The surface that this binder covers on its target, a bacterial PglD N-terminal domain-containing protein, is made of short stretches of strand and several glycine-rich loops. It offers hydrophobic side chains and exposed backbone, with charged residues around them. The binder, an 89-residue miniprotein, meets it with its first two helices and the loop between them.

Target sequence: MSDTELLLIGGGGHARSVMDVIEQHPQFSVAGVVDADNSFKTVGAYPVLGEDADLPGLVKKWPDCLVTLGQVGTGAMRERLYENACGLGGRFPVLKSPLAYVSPLAALGKGTVVMHHALVNAGARVGRNVIINTKALVEHDAVIGDHTHVATGAIVNGEVRIGQRCLIGSGAVIKQGVRINDDVTIGAGARIVKDILTPGCYLDLGQPLNPRAPHHV

Starting binder sequence: SEDEVSEDDRRRILIFLNWILTEVLGEREIDEETRKVVREFLEQVRDVYKEYAPGNTEILRLLDRLIEAVGKTKEEMRAAAEELIAAIE

Structure prediction before any mutation:
Amino acid sequence: MSDTELLLIGGGGHARSVMDVIEQHPQFSVAGVVDADNSFKTVGAYPVLGEDADLPGLVKKWPDCLVTLGQVGTGAMRERLYENACGLGGRFPVLKSPLAYVSPLAALGKGTVVMHHALVNAGARVGRNVIINTKALVEHDAVIGDHTHVATGAIVNGEVRIGQRCLIGSGAVIKQGVRINDDVTIGAGARIVKDILTPGCYLDLGQPLNPRAPHHV
Amino acid sequence: SEDEVSEDDRRRILIFLNWILTEVLGEREIDEETRKVVREFLEQVRDVYKEYAPGNTEILRLLDRLIEAVGKTKEEMRAAAEELIAAIE
């Protein structure tokens, strides 16, 4: 057996990026894609094998799976897909780009993908089915809950604790030590300097300016 | 002035609006959860303008148009977003 064939659950743009990472691994190959919208015959070079309703049969044939549905909001749909496939007997390997750095002192849960040029530093603990997207940084001792997406270029500074099903938007920066509870969506480019303990969508607008950046300068 | 948001807020709002153009509208389809999240963010932008720049009635009008467009086609959402970006820049 020369490789493990991966069933990709979700066929949008994120799946295209994950395919690029898989193609860097001689031990993995893409079996095909499952997509709720089956009007497309292929995604990139790979066939669409069926819809979500077809998962029981597809998981029997290809039990090694990744959730490749992109996440622009909460991780609730990604969680449902992951749990459904697990209940059907799916296994979820960890996928790491050879162009990423993941410290040997970090831990990654099943089904987590670490994309090109991402960095997961020493002591970080990343849950299951997490996306650590292209050029994202997860600093030392940070905790990332299950089904969370740390989007392209986002910076999660040291000792930050992020709950489950969160989105840390593209290019967002989370100050060291901040706690973000479950079901929080952080908007693209936001700078988060205080704990966020209530589910919802957050941008860092209307915040009092720090002394170095007066409001009306 | 009372008709302008802070420079920091303006910059971050422009980053967010460009994220709509690049990430949200870059998807083949926009599902209901995504539309809900986008609408919630836009309502927060609108609240900031209402609080800090209430005299900027043109931007408030364009924000309302974009919020409405979130439920429409990608082409309509793109047009509304681009018009708003141009007004803020």

The binder's first helix lies near target residues A188, R191 and D204 to G206. Its second helix runs from target V72 past T185 and G187, then along C201 to G206. Every substitution below is in the binder, and each mutant is built on and compared with the best design so far. All structures and outcomes here are computed predictions, unverified by experiment.

## Mutant 1: F41H

Binder F41, on the second helix, rests against target T185, G187, C201, Y202 and L203. The thing to know about F41H is that it is predicted to weaken the interaction greatly. Histidine keeps G187, C201 and L203 but loses T185 and Y202. A smaller, polar ring probably pays to shed its water and gains little in this largely nonpolar site. F41 stays.

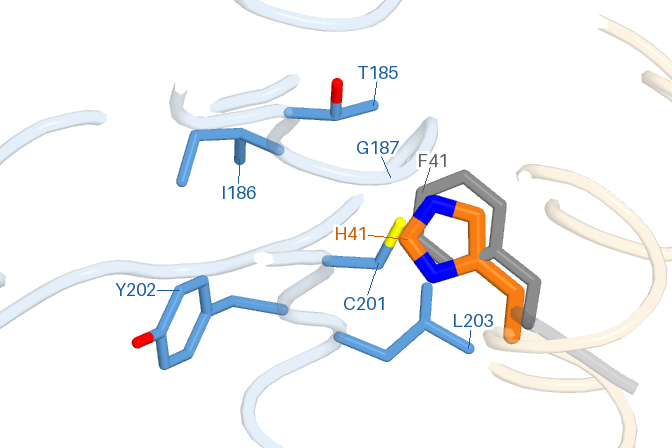
F41H beside target T185, G187 and C201 to L203, with the old side chain gray, the new one orange and target residues blue. The close-ups each come from a single predicted structure, whose polar contacts are dashed; a bond that most other predictions lack is treated as absent in the text.

## Mutant 2: V37T

Binder V37, a turn earlier on the same helix, contacts target G73 and C201. Taken on its own, V37T appears binding-neutral in the model. Threonine holds on to C201 but not G73. It has nearly the shape of valine, which suggests that the site tolerates a hydroxyl if the size is unchanged. Valine is retained.

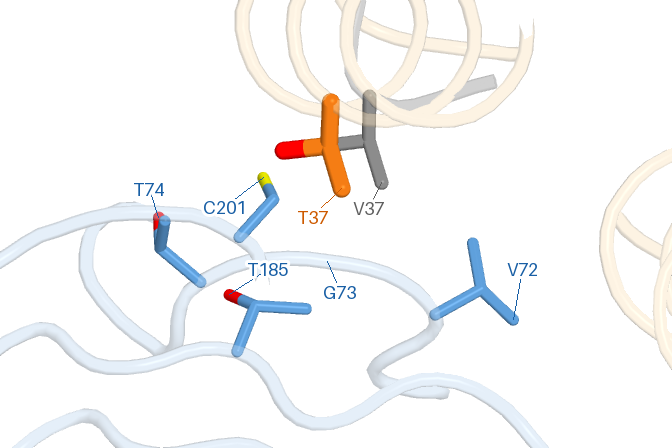
V37T with target V72, G73, T74, T185 and C201.

## Mutant 3: E27Q

Binder E27, in the loop between the helices, only grazes target G13. The E27Q mutant looks like an improvement in predicted binding, and it becomes the best design so far. Glutamine merely brushes target V72, so direct contacts do not explain the gain. Removing a negative charge may help in a loop that lies near target D35 and D37.

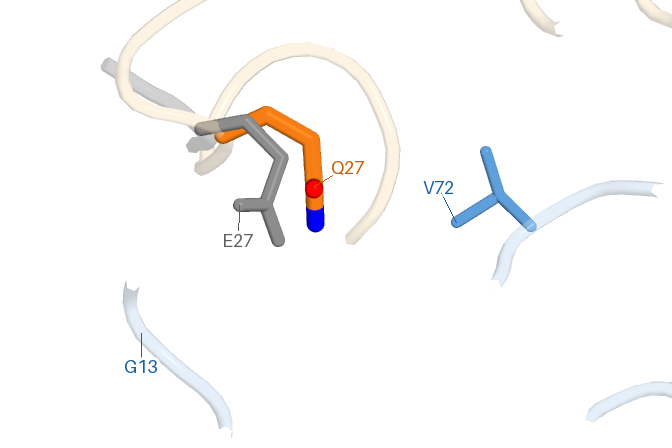
E27Q with target G13 and V72.

## Mutant 4: Q44M

Binder Q44, on the second helix, forms a hydrogen bond with the backbone of target C201. From what the model says, Q44M likely diminishes binding. Methionine lies against C201 but has no amide to make that bond, and binder R12 also loses its hydrogen bond to the backbone of target D204. Nonpolar contact seems a poor substitute for pairing with exposed backbone, and Q44 remains.

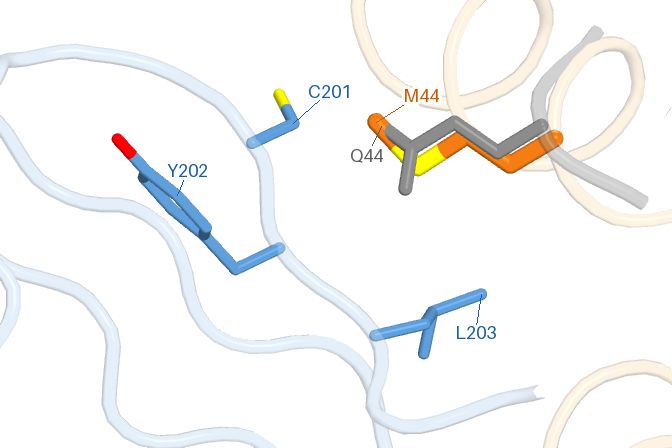
Q44M with target C201, Y202 and L203.

## Mutant 5: E23L/Y52W

Binder E23, on the first helix, lightly touches target S170. Y52, on the second, leans on target G206 and hydrogen-bonds to its backbone. The E23L/Y52W pair hurts computed binding and is set aside. Leucine finds no lasting partner, while tryptophan keeps the G206 contact without the hydrogen bond. Losing the tyrosine hydroxyl is a plausible cause, but the two substitutions cannot be separated.

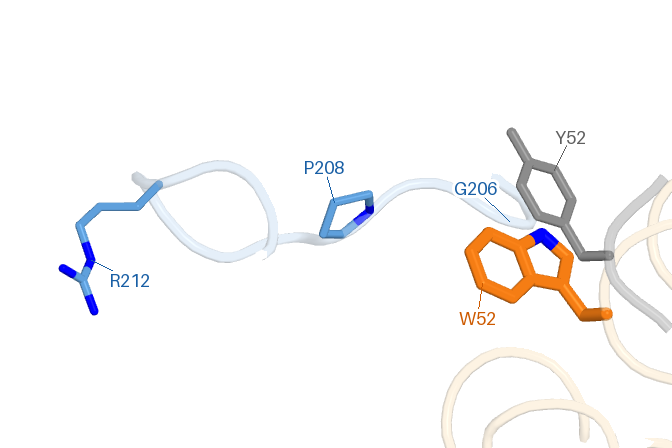
Y52W with target G206, P208 and R212.

## Mutant 6: Q44N

Q44N shortens by one carbon the binder side chain that bonds to the backbone of target C201. The thing to know here is that the predicted interaction becomes much weaker. Asparagine scarcely reaches C201, and binder R12 again loses its bond to the D204 backbone. An amide apparently serves only if it extends far enough, so glutamine is kept.

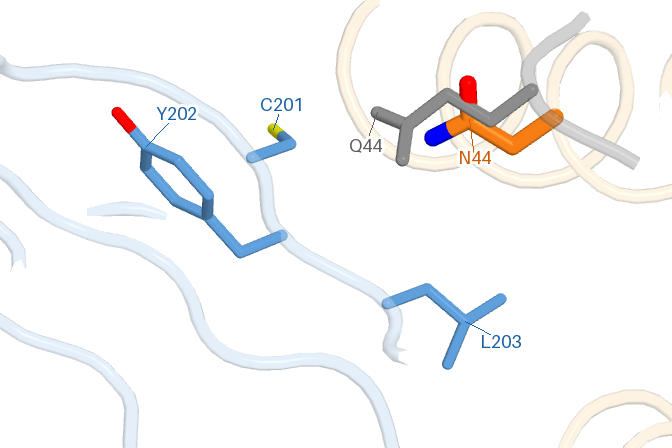
Q44N with target C201, Y202 and L203.

## Mutant 7: F41W

F41W enlarges the binder ring that sits among target T185, G187 and C201 to L203. Taken on its own, it appears to disfavor binding in the model, and it is not adopted. Tryptophan adds target L167 and I186 but loses Y202. Binder R12 gives up its salt bridge and hydrogen bond with target D204 and engages G189 and R191. The larger ring may shift how the helices sit, at a cost that the new contacts do not repay.

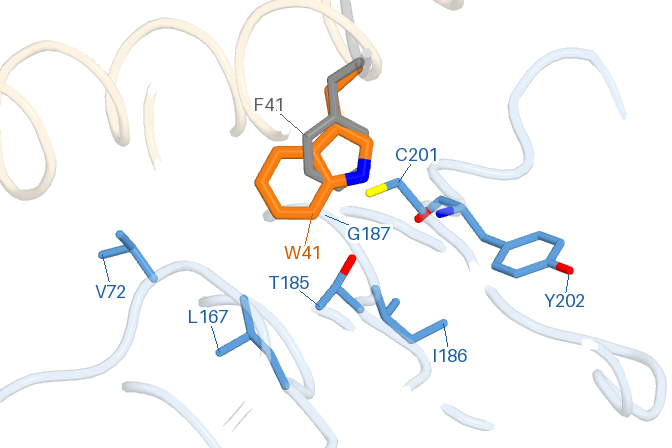
F41W with target L167, T185 to G187, C201 and Y202.

## Mutant 8: E51Q

Binder E51, on the second helix, has no persistent contact with the target. In predicted binding, the E51Q mutant looks like a wash. Glutamine is equally unengaged, although binder R12 now touches target R191. The charge at position 51 seems to matter little, and the best design so far is unchanged.

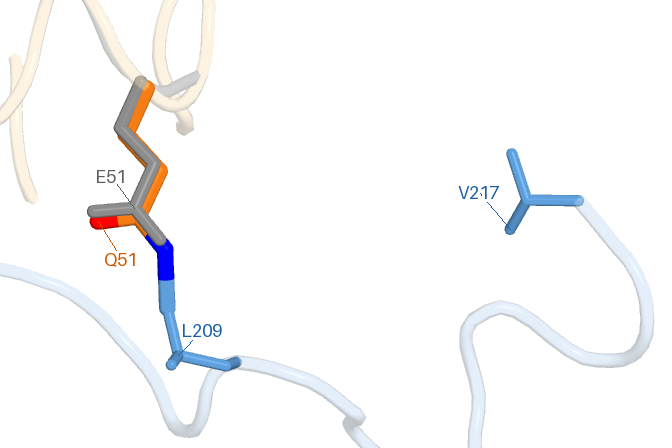
E51Q with target L209 and V217.

## Mutant 9: V37F/V48L

Both substitutions enlarge valines on the binder's second helix: V37 contacts target C201, and V48 contacts target L205. From what the model says, V37F/V48L likely diminishes binding severely. The binder can no longer be placed reliably on the target, so there are no new contacts to interpret. Crowding is a reasonable guess, though this mutant cannot show which position is responsible. Both valines stay.

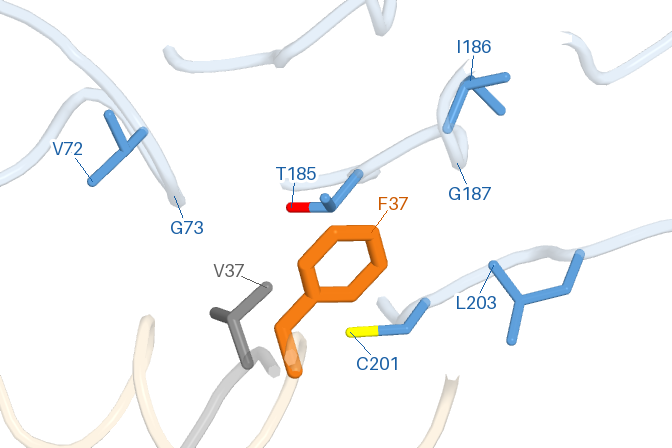
V37F with target V72, G73, T185 to G187, C201 and L203.

## Mutant 10: V37W

V37W alone puts a large ring in place of the binder valine beside target C201. It hurts computed binding badly and is discarded. Once more, the model finds no trustworthy arrangement of the two proteins. Since threonine is tolerated here, the likely problem is lack of room, which also casts suspicion on V37F in the previous mutant.

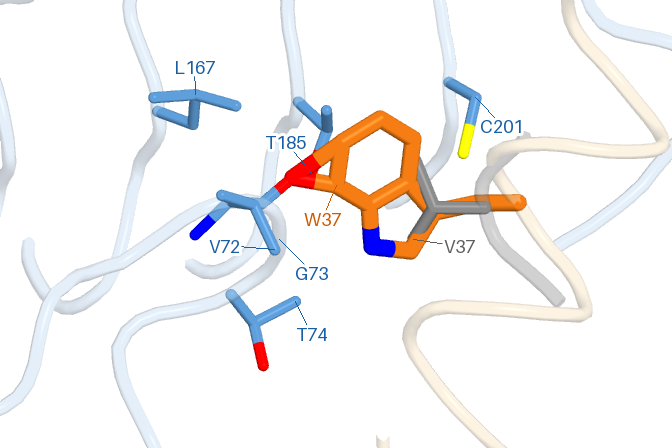
V37W with target V72 to T74, L167, T185 and C201.

## Mutant 11: F16A

Binder F16, on the first helix, lies against target L203 in the best design so far. The thing to know about F16A is that it sharply weakens the predicted interaction. Alanine makes no sustained contact. Binder R12 trades its bond to the D204 backbone for one to G189 and touches R191, and binder Q27 settles against target V72. These gains apparently cannot replace the ring, which covers L203 and may also support the binder's fold. F16 is retained.

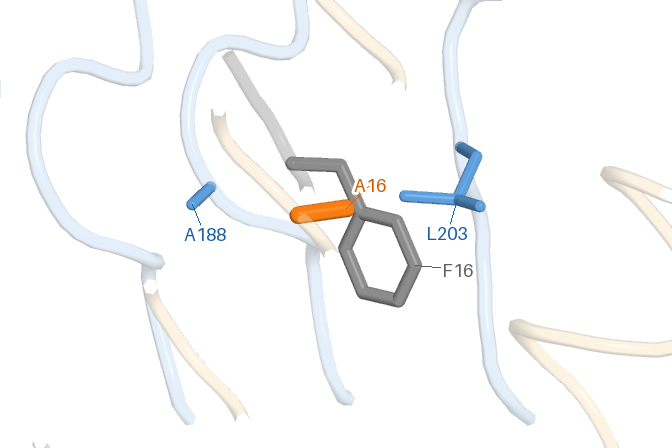
F16A with target A188 and L203.

## Mutant 12: E40Y

Binder E40, on the second helix, touches target C201. Taken on its own, E40Y appears to disfavor binding in the model, so glutamate stays. Tyrosine also touches C201, and binder Q27 gains contact with target V72. The contacts give no clear reason for the decline, but the ring finds no additional partner.

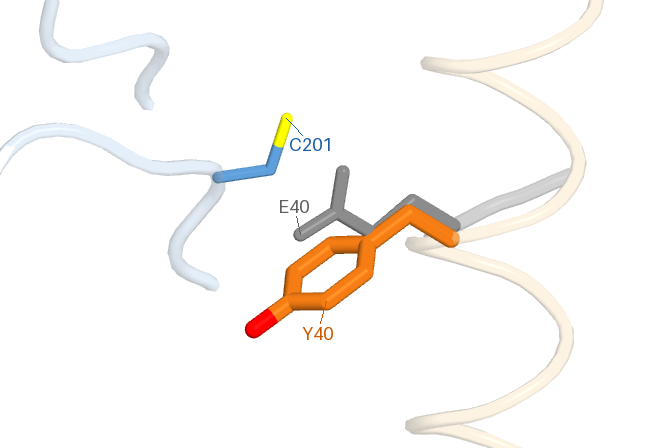
E40Y with target C201.

## Mutant 13: F41L

F41L replaces the binder ring among target T185, G187 and C201 to L203 with a branched aliphatic side chain. This mutant looks like a step forward in predicted binding and becomes the best design so far. Leucine keeps all of those partners except T185. Binder R12 and I15 gain contact with target G189, while R12 loses its salt bridge and hydrogen bond with D204. Set beside histidine and tryptophan, leucine suggests that this site prefers a compact, wholly nonpolar group.

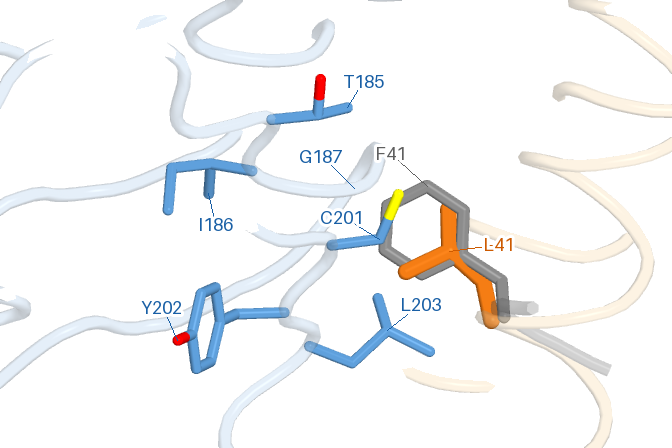
F41L with target T185 to G187 and C201 to L203.

## Mutant 14: E51K

E51K reverses the charge of a binder residue that stands clear of the target. From what the model says, it likely has no appreciable effect on binding, and it is not carried forward. Lysine also finds no stable partner, though binder I15 picks up target A188. With glutamate, glutamine and lysine all faring alike, the position seems indifferent to charge.

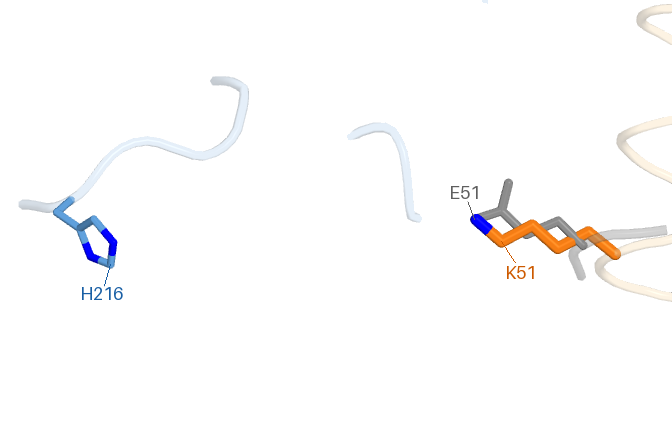
E51K with target H216.

## Mutant 15: V48Y/E51K

Binder V48 contacts target L205, while E51 remains unengaged. Together, V48Y/E51K helps computed binding, and both substitutions enter the best design so far. Tyrosine spans target L205 and G206, lysine still has no regular partner, and binder D9 loses its contact with L205. Because E51K alone is about neutral, the gain probably comes from V48Y. A flat ring is well suited to covering a leucine and the glycine next to it.

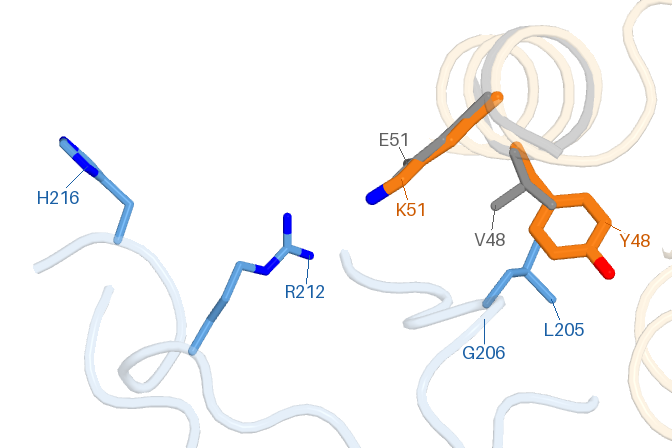
V48Y/E51K with target L205, G206, R212 and H216.

## Mutant 16: I15Q/Y52Q

Binder I15, on the first helix, rests on target G189, and binder Y52 on target G206. The thing to know about I15Q/Y52Q is that it is expected to weaken the interaction, so neither substitution is kept. Q15 maintains the G189 contact, but Q52 no longer holds against the target. The missing ring over G206 is one possible cause. Added polarity at position 15 is another, and neither is tested alone.

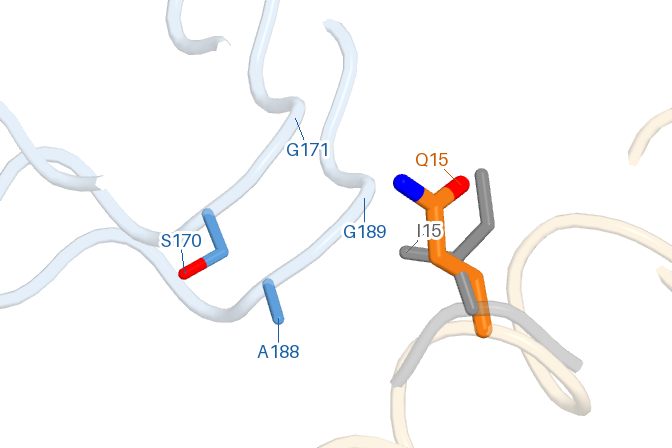
I15Q with target S170, G171, A188 and G189.

## Mutant 17: Q44H

In the best design so far, binder Q44 hydrogen-bonds to the backbone of both target C201 and L203. Taken on its own, Q44H appears to disfavor binding strongly in the model. Histidine only skims C201, Y202 and L203, and binder L41 loses its contact with L203. Although histidine can form hydrogen bonds, its rigid ring probably cannot match the reach and geometry of glutamine, which stays.

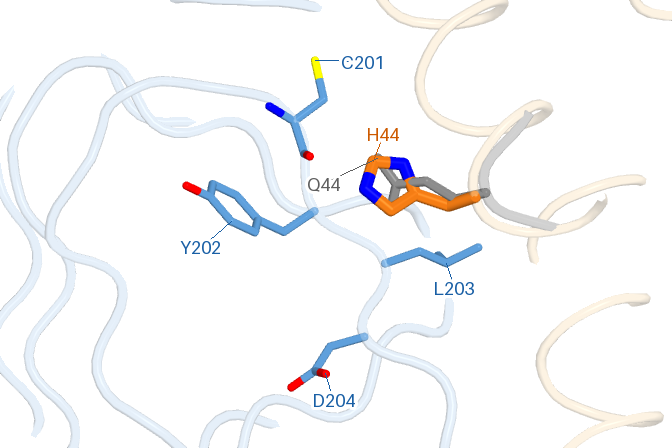
Q44H with target C201 to D204.

## Mutant 18: Y48K

Binder Y48 covers target L205 and G206. The Y48K mutant looks like a step backward in predicted binding, and tyrosine is kept. Lysine leaves both residues to touch target D204, with no salt bridge seen, and binder D9 loses its hydrogen bond to the G206 backbone. Nearness to an opposite charge seems not to make up for the lost ring.

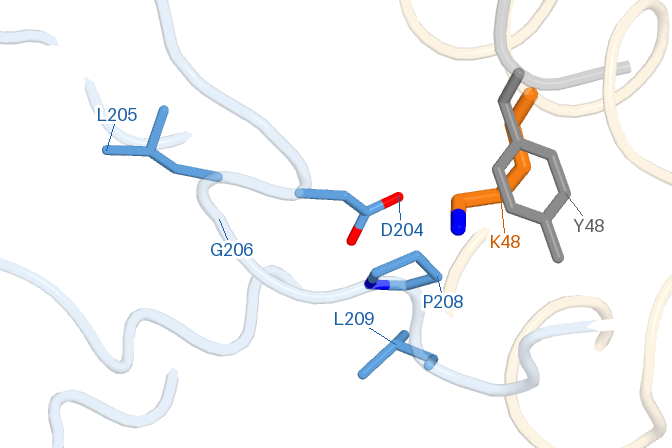
Y48K with target D204, L205, G206, P208 and L209.

## The resulting design

The best design overall is mutant 15, which carries E27Q/F41L/V48Y/E51K relative to the start. It is predicted to bind far better than the starting design, and its interface is modelled with confidence.

Final binder sequence: SEDEVSEDDRRRILIFLNWILTEVLGQREIDEETRKVVRELLEQVRDYYKKYAPGNTEILRLLDRLIEAVGKTKEEMRAAAEELIAAIE

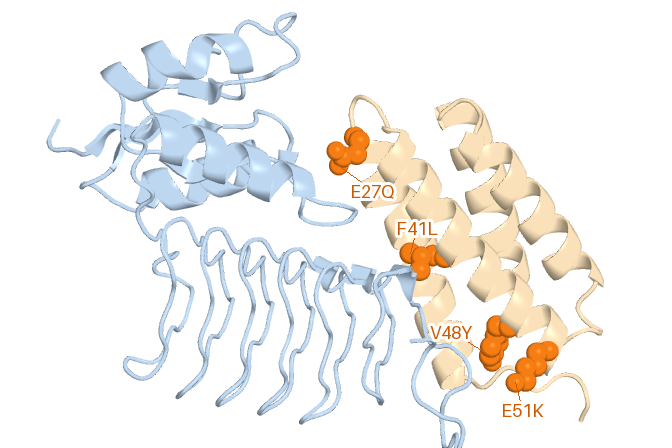
The whole final complex, with the target pale blue, the binder pale orange and the side chains that differ from the start as orange spheres.

The predictions favor a binder that follows the target from C201 to G206, covering its nonpolar groups and pairing with its backbone. Binder position 41 does best with a compact hydrophobe, leucine, against target G187 and C201 to L203. Position 44 calls for glutamine, whose amide reaches the backbone of C201 and L203. Phenylalanine at 16 covers target L203, tyrosine at 48 covers L205 and G206, and position 37 needs a small side chain beside C201. Tyrosine at 52 is worth keeping, though it is changed only in paired substitutions.

Around this center, binder W19 rests on target V72 and A188, while binder D8 and R28 form salt bridges with target R191 and D37, respectively. Their contributions are untested. Neutral glutamine is favored over glutamate at binder position 27, whereas charge at 51 makes little difference.

The predictions argue against large rings at 37, histidine or tryptophan at 41, and methionine, asparagine or histidine at 44. They also disfavor tyrosine at 40, alanine at 16 and lysine at 48.